Designing a small binder for a Deinococcus DUF5666 protein

The target is a DUF5666 domain-containing protein from Deinococcus, possibly just one domain of it. The site combines exposed strands with neighboring loops, including a proline-rich stretch. All structures and effects on binding described here are computed, not measured.

Target sequence: MRRALWALLGGGVLASAVPAAPAPEVLAQRTVTQAARTLAGQAAGEVHATVQLVRQGDALQARASLTGTLTGPAVVNGTLRLVDGNGQELTRSNPRQLAPLRAGQAAELVTPTTSATGEAPCVDAQLTVWSGAQAPGQDAAAPRGPELRPTVFALRLCPP

Starting binder, 63 residues: MKYRRVKFVFYDEDGEPNELKSNIEVKDDESDKSQKAKAKKIAEIYIKSVEIYKNGSYEVELL

Backbone model:
Amino acid sequence: MRRALWALLGGGVLASAVPAAPAPEVLAQRTVTQAARTLAGQAAGEVHATVQLVRQGDALQARASLTGTLTGPAVVNGTLRLVDGNGQELTRSNPRQLAPLRAGQAAELVTPTTSATGEAPCVDAQLTVWSGAQAPGQDAAAPRGPELRPTVFALRLCPP
Amino acid sequence: MKYRRVKFVFYDEDGEPNELKSNIEVKDDESDKSQKAKAKKIAEIYIKSVEIYKNGSYEVELL
């Protein structure tokens, strides 16, 4: 039997050639900040949403990263969409995803990847932050503080 | 004032459930009926802000 691991496919040479994924390239980015407010309308912290269109190799993906100064857990729900120049949706994030947002940890949402062909698409983001909420399986301590309004981000990000 | 733990279930337009838990602020001697009414108001605010739940239904359970 030939040493198939020597066939330049199984040796350390091939292992050392595989791990270098291309670095992601940010084609467009926007950060939006909104005040978190109580149901009475009083300021109760801030939420920051950074939305990116990212290329990695031949793949495109939208990403959203949310941080906040809220005193307890929160959940982000909503959608990211990649939309072409004709307004057609190429892909979207899971609209039922509940992404946890905690102090010191960003909430992350991503689309599936799609092939990078032709003109770069836009990102449409509609994201809602529900303060005080926990997704199933989270064991965080009960949140404290007043009930907050949902914080809504609606934005479209197109590359130049 | 104290906190009451609440389970919300939101149904999308296809009837698929999505569950989350939260605490709501309640008065020390507030009845369960009043607490549940408050939780329903909060759920109404949430569904109006989330596109896939905008025209859907929800359930609320005091825990």
């Amino acid at each position: 039997m030939r040493r198939a691991l020597w066939a330049l496919l199984g040796g350390g040479v091939l292992a050392s050639a595989v791990p270098a994924a291309p670095a992601p390239e940010v084609l467009a980015q926007r950060t939006v900040t909104q005040a978190a407010r109580t149901l009475a309308g009083q300021a109760a912290g801030e939420v920051h949403a950074t939305v990116q269109l990212v290329r990695q190799g031949d793949a495109l993906q939208a990403r959203a990263s949310l941080t906040g100064t809220l005193t307890g857990p929160a959940v982000v729900n909503g959608t990211l969409r990649l939309v072409d120049g004709n307004g057609q949706e190429l892909t979207r994030s899971n609209p039922r995803q509940l992404a946890p947002l905690r102090a010191g940890q960003a909430a992350e949402l991503v689309t599936p990847t799609t092939s990078a062909t032709g003109e770069a698409p836009c990102v449409d983001a509609q994201l809602t932050v529900w303060s005080g909420a926990q997704a199933p399986g989270q064991d965080a301590a009960a949140p404290r503080g007043p009930e907050l309004r949902p914080t809504v981000f609606a934005l479209r990000l197109c590359p130049p | 004032m104290k906190y009451r733990r609440v389970k919300f279930v939101f149904y999308d337009e296809d009837g698929e459930p999505n569950e989350l838990k939260s605490n709501i602020e309640v008065k020390d001697d507030e009845s369960d009926k009043s607490q549940k009414a408050k939780a329903k108001k909060i759920a109404e605010i949430y569904i109006k802000s989330v596109e896939i739940y905008k025209n859907g239904s929800y359930e609320v359970e005091l825990l």

The binder's second strand pairs with the target backbone at Gln134, while both strands and the helix surround the target's Trp130. Every swap is in the binder, and each mutant is made from and compared with the incumbent, the best design so far.

The first mutant combines glutamate 19 to methionine with tyrosine 46 to glutamate, and the modelled interface deteriorates sharply. Glu19 only grazes the target, whereas Tyr46, on the helix, hydrogen-bonds to target Asn77 and rests against Trp130. The mutant cannot be placed reliably, so blaming the lost ring is only an inference.

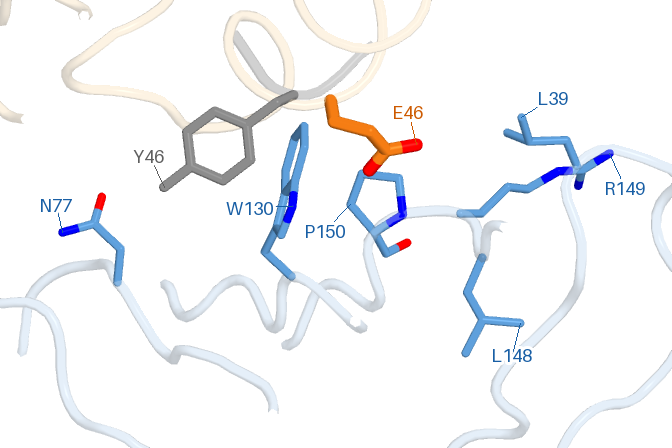
Tyrosine 46 to glutamate, overlaid on the earlier pose near Asn77, Trp130 and Pro150, with the old side chain gray, the new orange and target residues blue. Each close-up shows one of several predicted models, with close polar atoms joined by dashes; the discussion ignores those that don't recur across predictions.

Swapping asparagine 18 to leucine, serine 22 to lysine and asparagine 23 to aspartate is predicted to be highly advantageous. Along the second strand, Leu18 trades a hydrogen bond to the target's Arg96 backbone for contact with Asn77, Leu98 and Trp130. Lys22 moves its hydrogen bond from the target's Gly132 to Ser131 and adds a salt bridge to Glu147, while Asp23 leaves Pro143 to pair with Arg144. Nonpolar burial and complementary charges plausibly help, but the pose also shifts, and credit cannot be divided. This becomes the incumbent.

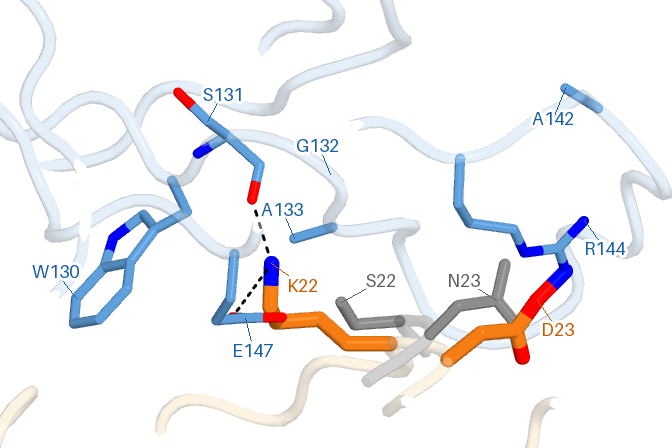
Serine 22 to lysine and asparagine 23 to aspartate, with target Ser131, Arg144 and Glu147.

Phenylalanine 10 to arginine with leucine 18 to phenylalanine is computed to be unfavorable. On the first strand, Phe10 lies against target Trp130, but arginine finds no lasting partner. Phe18 also leaves Trp130, touching Arg96 instead, so poorer coverage of the indole may be the cost.

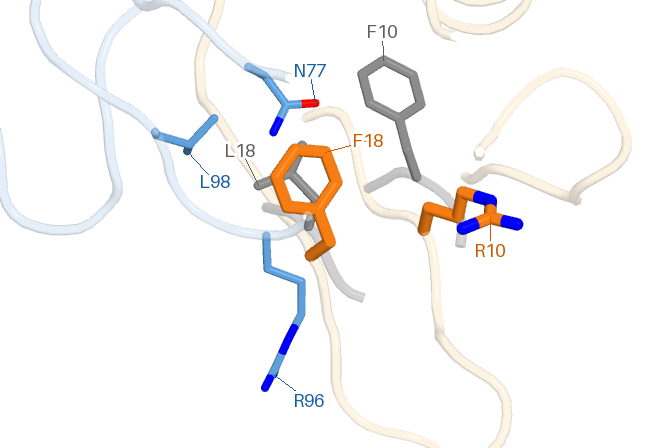
Phenylalanine 10 to arginine and leucine 18 to phenylalanine, with the old binder overlaid on the new pose, near target Asn77, Arg96 and Leu98.

Glutamate 19 to glutamine plus leucine 20 to tyrosine is predicted to destabilize the complex. Gln19 loosens the contact with target Pro136. Tyr20 keeps Trp130 and Ala133 and adds Leu98, but the binder's Leu18 loses Asn77 and Trp130, perhaps displaced by the ring.

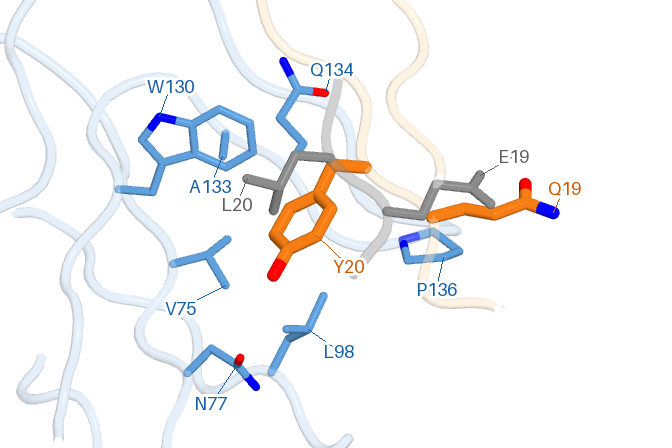
Glutamate 19 to glutamine and leucine 20 to tyrosine, near target Leu98, Trp130 and Pro136.

Aspartate 23 to tyrosine with tyrosine 46 to leucine is predicted to be tolerated, with no real gain. Tyr23 exchanges the salt bridge to target Arg144 for contacts from Ala140 to Pro143. Leu46 keeps Pro150 but loses Trp130 and Glu147. These changes may cancel, and the incumbent stays.

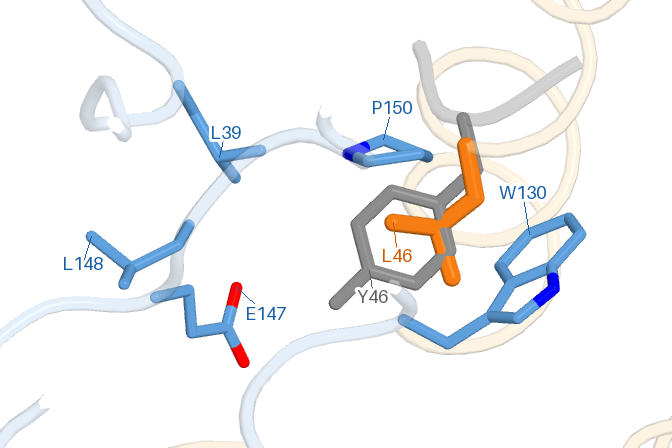
Tyrosine 46 to leucine, near target Trp130, Glu147 and Pro150.

With leucine 20 to alanine and lysine 21 to arginine, the modelled interface improves. Ala20 gives up target Ala133 but still touches Trp130. Arg21 preserves the backbone pairing with Gln134 and also leans against that residue. The pose shifts, bringing the binder's Phe8 onto Trp130 and Tyr3 onto Pro143 and Gly145, so the smaller side chain may allow better seating. Both swaps are carried forward.

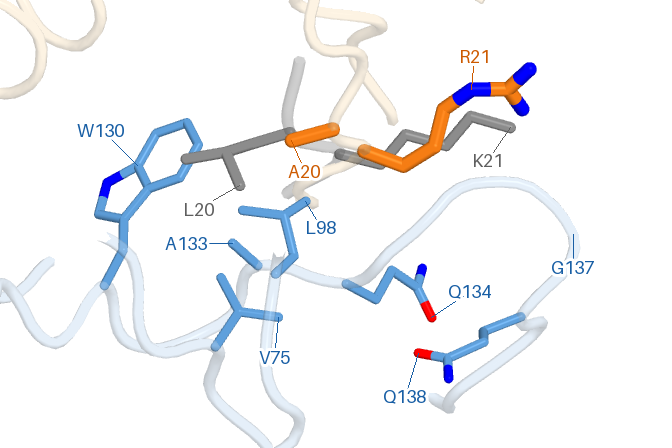
Leucine 20 to alanine and lysine 21 to arginine, near target Trp130, Ala133 and Gln134.

Alanine 20 to tyrosine with tyrosine 46 to isoleucine is predicted to be severely damaging. Tyr20 gains target Gly132 and a hydrogen bond to the Ser131 backbone, yet the binder's Phe8 comes off Trp130. Ile46 retains Trp130 but loses the tyrosine's hydrogen bond to Asn77 and its contacts with Thr128 and Pro150. Crowding at one position and underfilling at the other could both contribute.

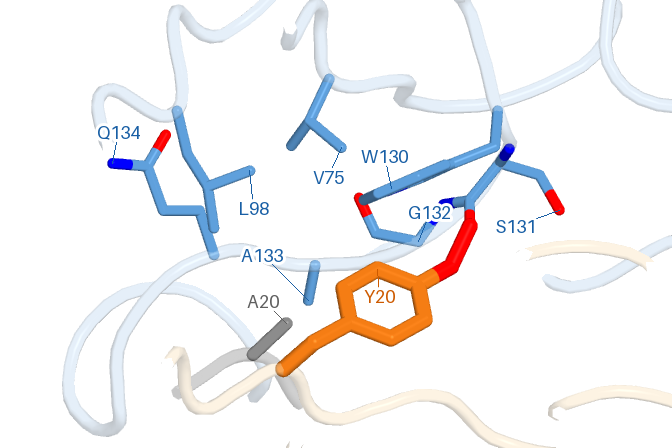
Alanine 20 to tyrosine, near target Trp130, Ser131 and Gly132.

Phenylalanine 8 to tyrosine and lysine 22 to glutamine are together computed to be strongly unfavorable. Tyr8 still meets target Trp130. Gln22 keeps the Ser131 hydrogen bond but loses the Glu147 salt bridge and contact with Trp130, Gly132 and Ala133. That looks the likelier cause, although the added hydroxyl is not tested alone.

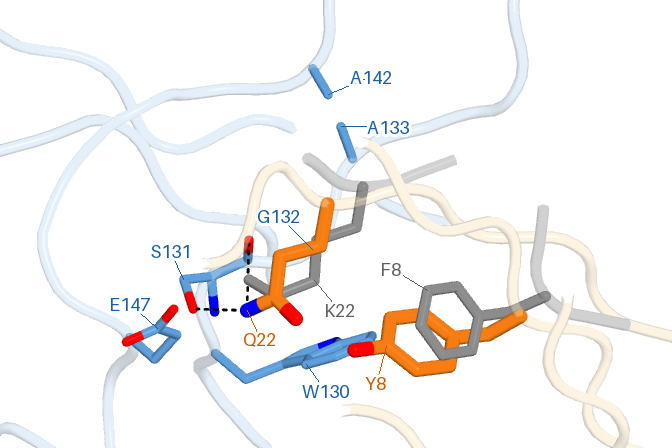
Phenylalanine 8 to tyrosine and lysine 22 to glutamine, near target Trp130, Ser131 and Glu147.

The combination of leucine 18 to tryptophan, arginine 21 to threonine and isoleucine 52 to aspartate is predicted to be harmful. Trp18 adds target Asn77 to its neighbors, while Thr21 keeps only the backbone pairing with Gln134. In the loop after the helix, Asp52 trades contact with target Pro95 for a salt bridge to Arg92. The gains apparently fail to repay the lost packing.

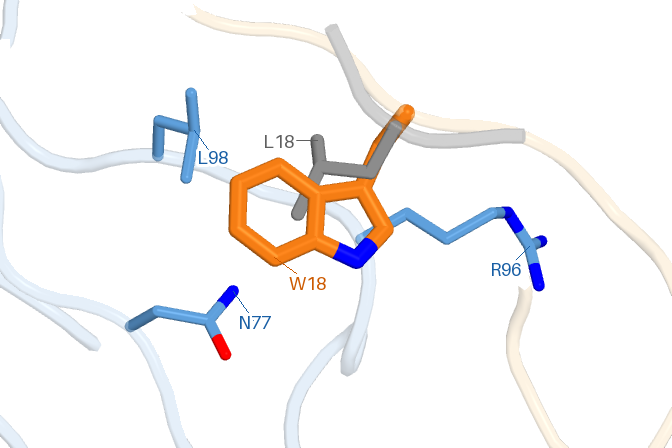
Leucine 18 to tryptophan, near target Asn77, Arg96 and Leu98.

Leucine 18 to phenylalanine with arginine 21 to lysine makes the modelled interface deteriorate. Phe18 holds target Leu98 but loses Arg96, and Lys21 pairs with the Gln134 backbone without arginine's additional packing. Keeping the charge is not enough in this combination.

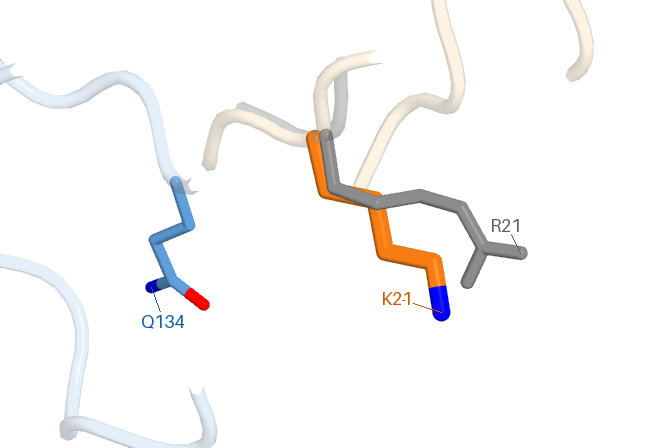
Arginine 21 to lysine, beside target Gln134.

Tyrosine 3 to serine, tyrosine 46 to lysine and serine 49 to glutamine are predicted to destabilize the complex greatly. In the incumbent, Tyr3 holds the target loop around Pro143, while Tyr46 and Ser49 anchor the helix at Thr128 and Pro150. No trustworthy pose emerges, perhaps because separate anchors change at once.

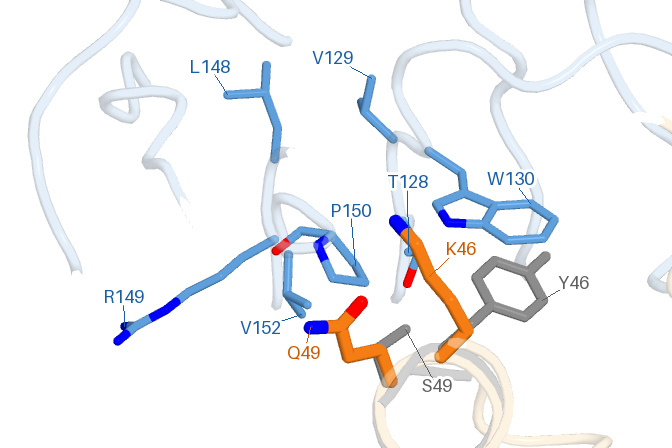
Tyrosine 46 to lysine and serine 49 to glutamine, overlaid on the earlier pose near target Thr128, Trp130 and Pro150.

Tyrosine 3 to methionine, alanine 20 to valine and tyrosine 46 to phenylalanine are computed to be unfavorable. Met3 exchanges hydrogen bonds to the target's loop backbone for contact with Arg144, and Val20 adds Leu98. Phe46 retains only Trp130. Without the hydroxyl it cannot bond to Asn77, which may account for part of the loss.

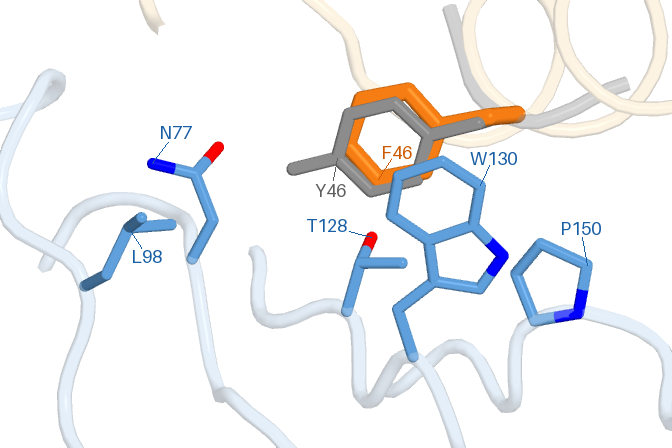
Tyrosine 46 to phenylalanine, near target Asn77, Thr128 and Trp130.

Tyrosine 3 to glutamate with phenylalanine 10 to leucine is predicted to be harmless, though no better, and is not kept. Glu3 leaves target Ala142, Pro143 and Gly145 for Arg144, and Leu10 only brushes Trp130. Neither original ring seems indispensable.

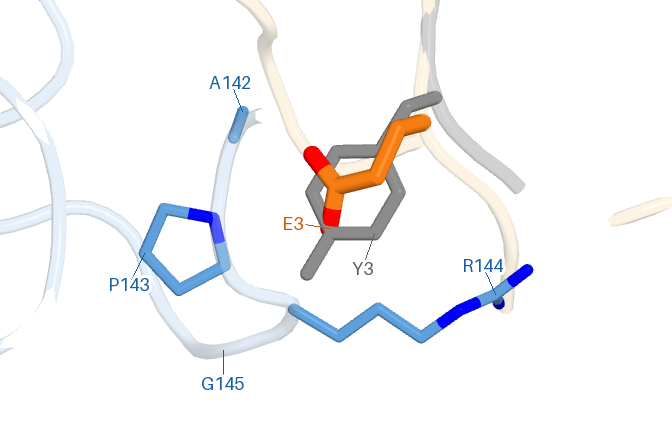
Tyrosine 3 to glutamate, beside the target loop from Ala142 to Gly145.

Lysine 22 to methionine plus isoleucine 52 to threonine is predicted to be damaging. Thr52 still touches target Pro95. Met22 preserves the lysine's packing but loses its bonds to Ser131 and Glu147, suggesting that the charged tip matters, even though the binder's Lys38 now pairs with Glu147.

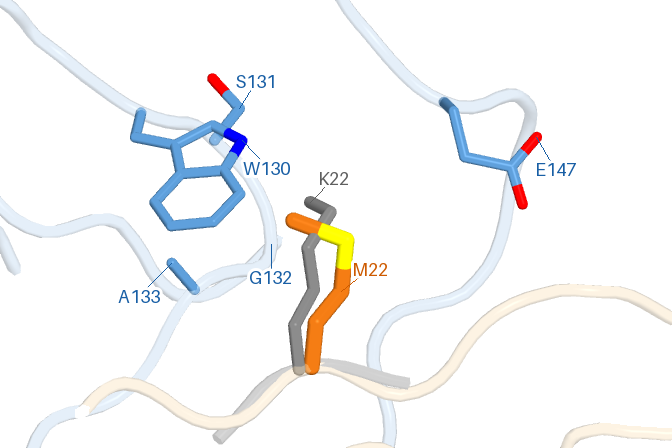
Lysine 22 to methionine, near target Trp130, Ser131 and Glu147.

On swapping phenylalanine 8 to glutamate and tyrosine 53 to leucine, the modelled interface deteriorates badly. Glu8 makes no steady contact, and the pose shifts. Leu53, in a loop position previously on the fringe, reaches target Trp130, but apparently cannot compensate for replacing a ring beside the indole with a charge.

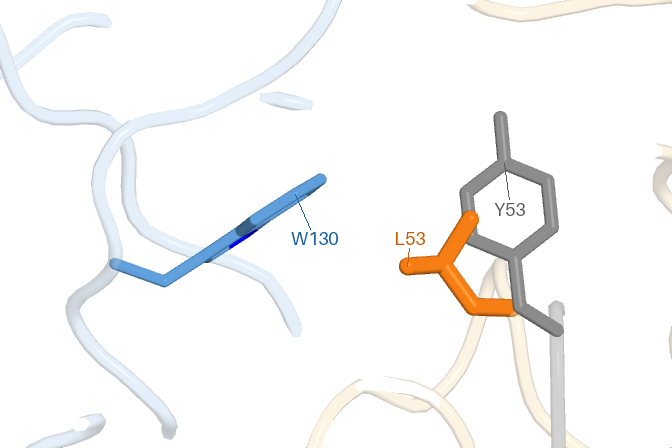
Tyrosine 53 to leucine, with the old binder overlaid on the new pose, beside target Trp130.

Aspartate 23 to asparagine with isoleucine 52 to glutamate is predicted to be helpful. Asn23, the starting residue, touches target Ala142 and Pro143 just as the aspartate does. Glu52 keeps Pro95 and adds salt bridges to Arg92 and Arg96. Its greater reach than aspartate plausibly explains this, though the swap is not isolated. Both swaps are kept.

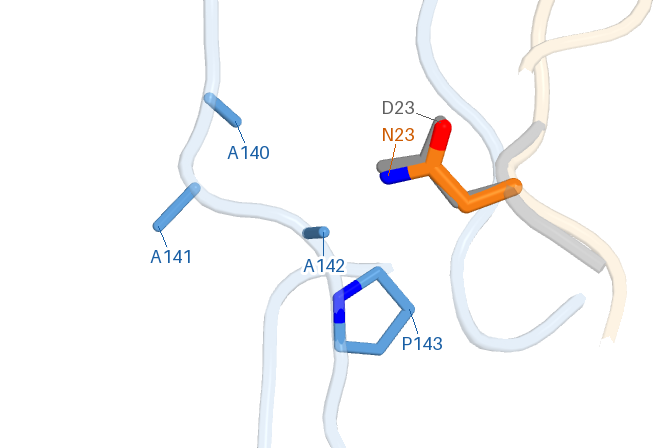
Aspartate 23 to asparagine, near target Ala142 and Pro143.

That mutant is the best overall, with a confidently modelled interface predicted to be far better than the start. It differs by Leu18, Ala20, Arg21, Lys22 and Glu52.

Final binder: MKYRRVKFVFYDEDGEPLEARKNIEVKDDESDKSQKAKAKKIAEIYIKSVEEYKNGSYEVELL

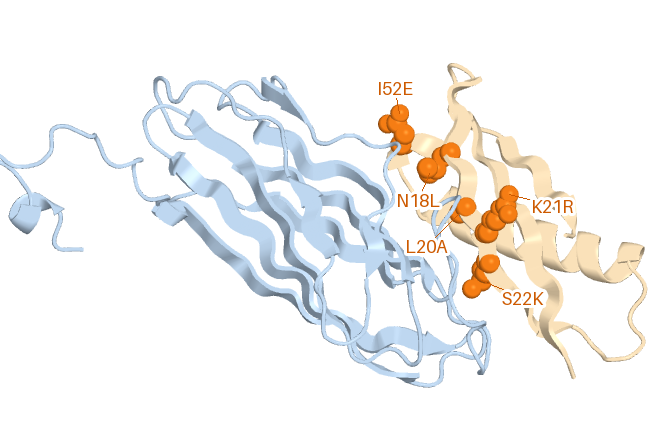
The final complex, target pale blue and binder pale orange, with side chains that differ from the start as orange spheres.

The predictions favor surrounding the target's Trp130 with phenylalanine at binder position 8, a small residue at 20, and a tyrosine at 46 that also bonds to Asn77. Along the pairing strand, they favor leucine at 18 against target Leu98, arginine at 21 against Gln134, and lysine at 22 reaching Ser131 and Glu147. Glutamate at 52 suits the target's Arg92 and Arg96, while binder positions 3 and 23 appear more forgiving. Since swaps always come in groups, these preferences remain inferences, but the predictions argue against aromatic bulk at 18 or 20, a charge at 8, 10 or 46, and a neutral residue at 22.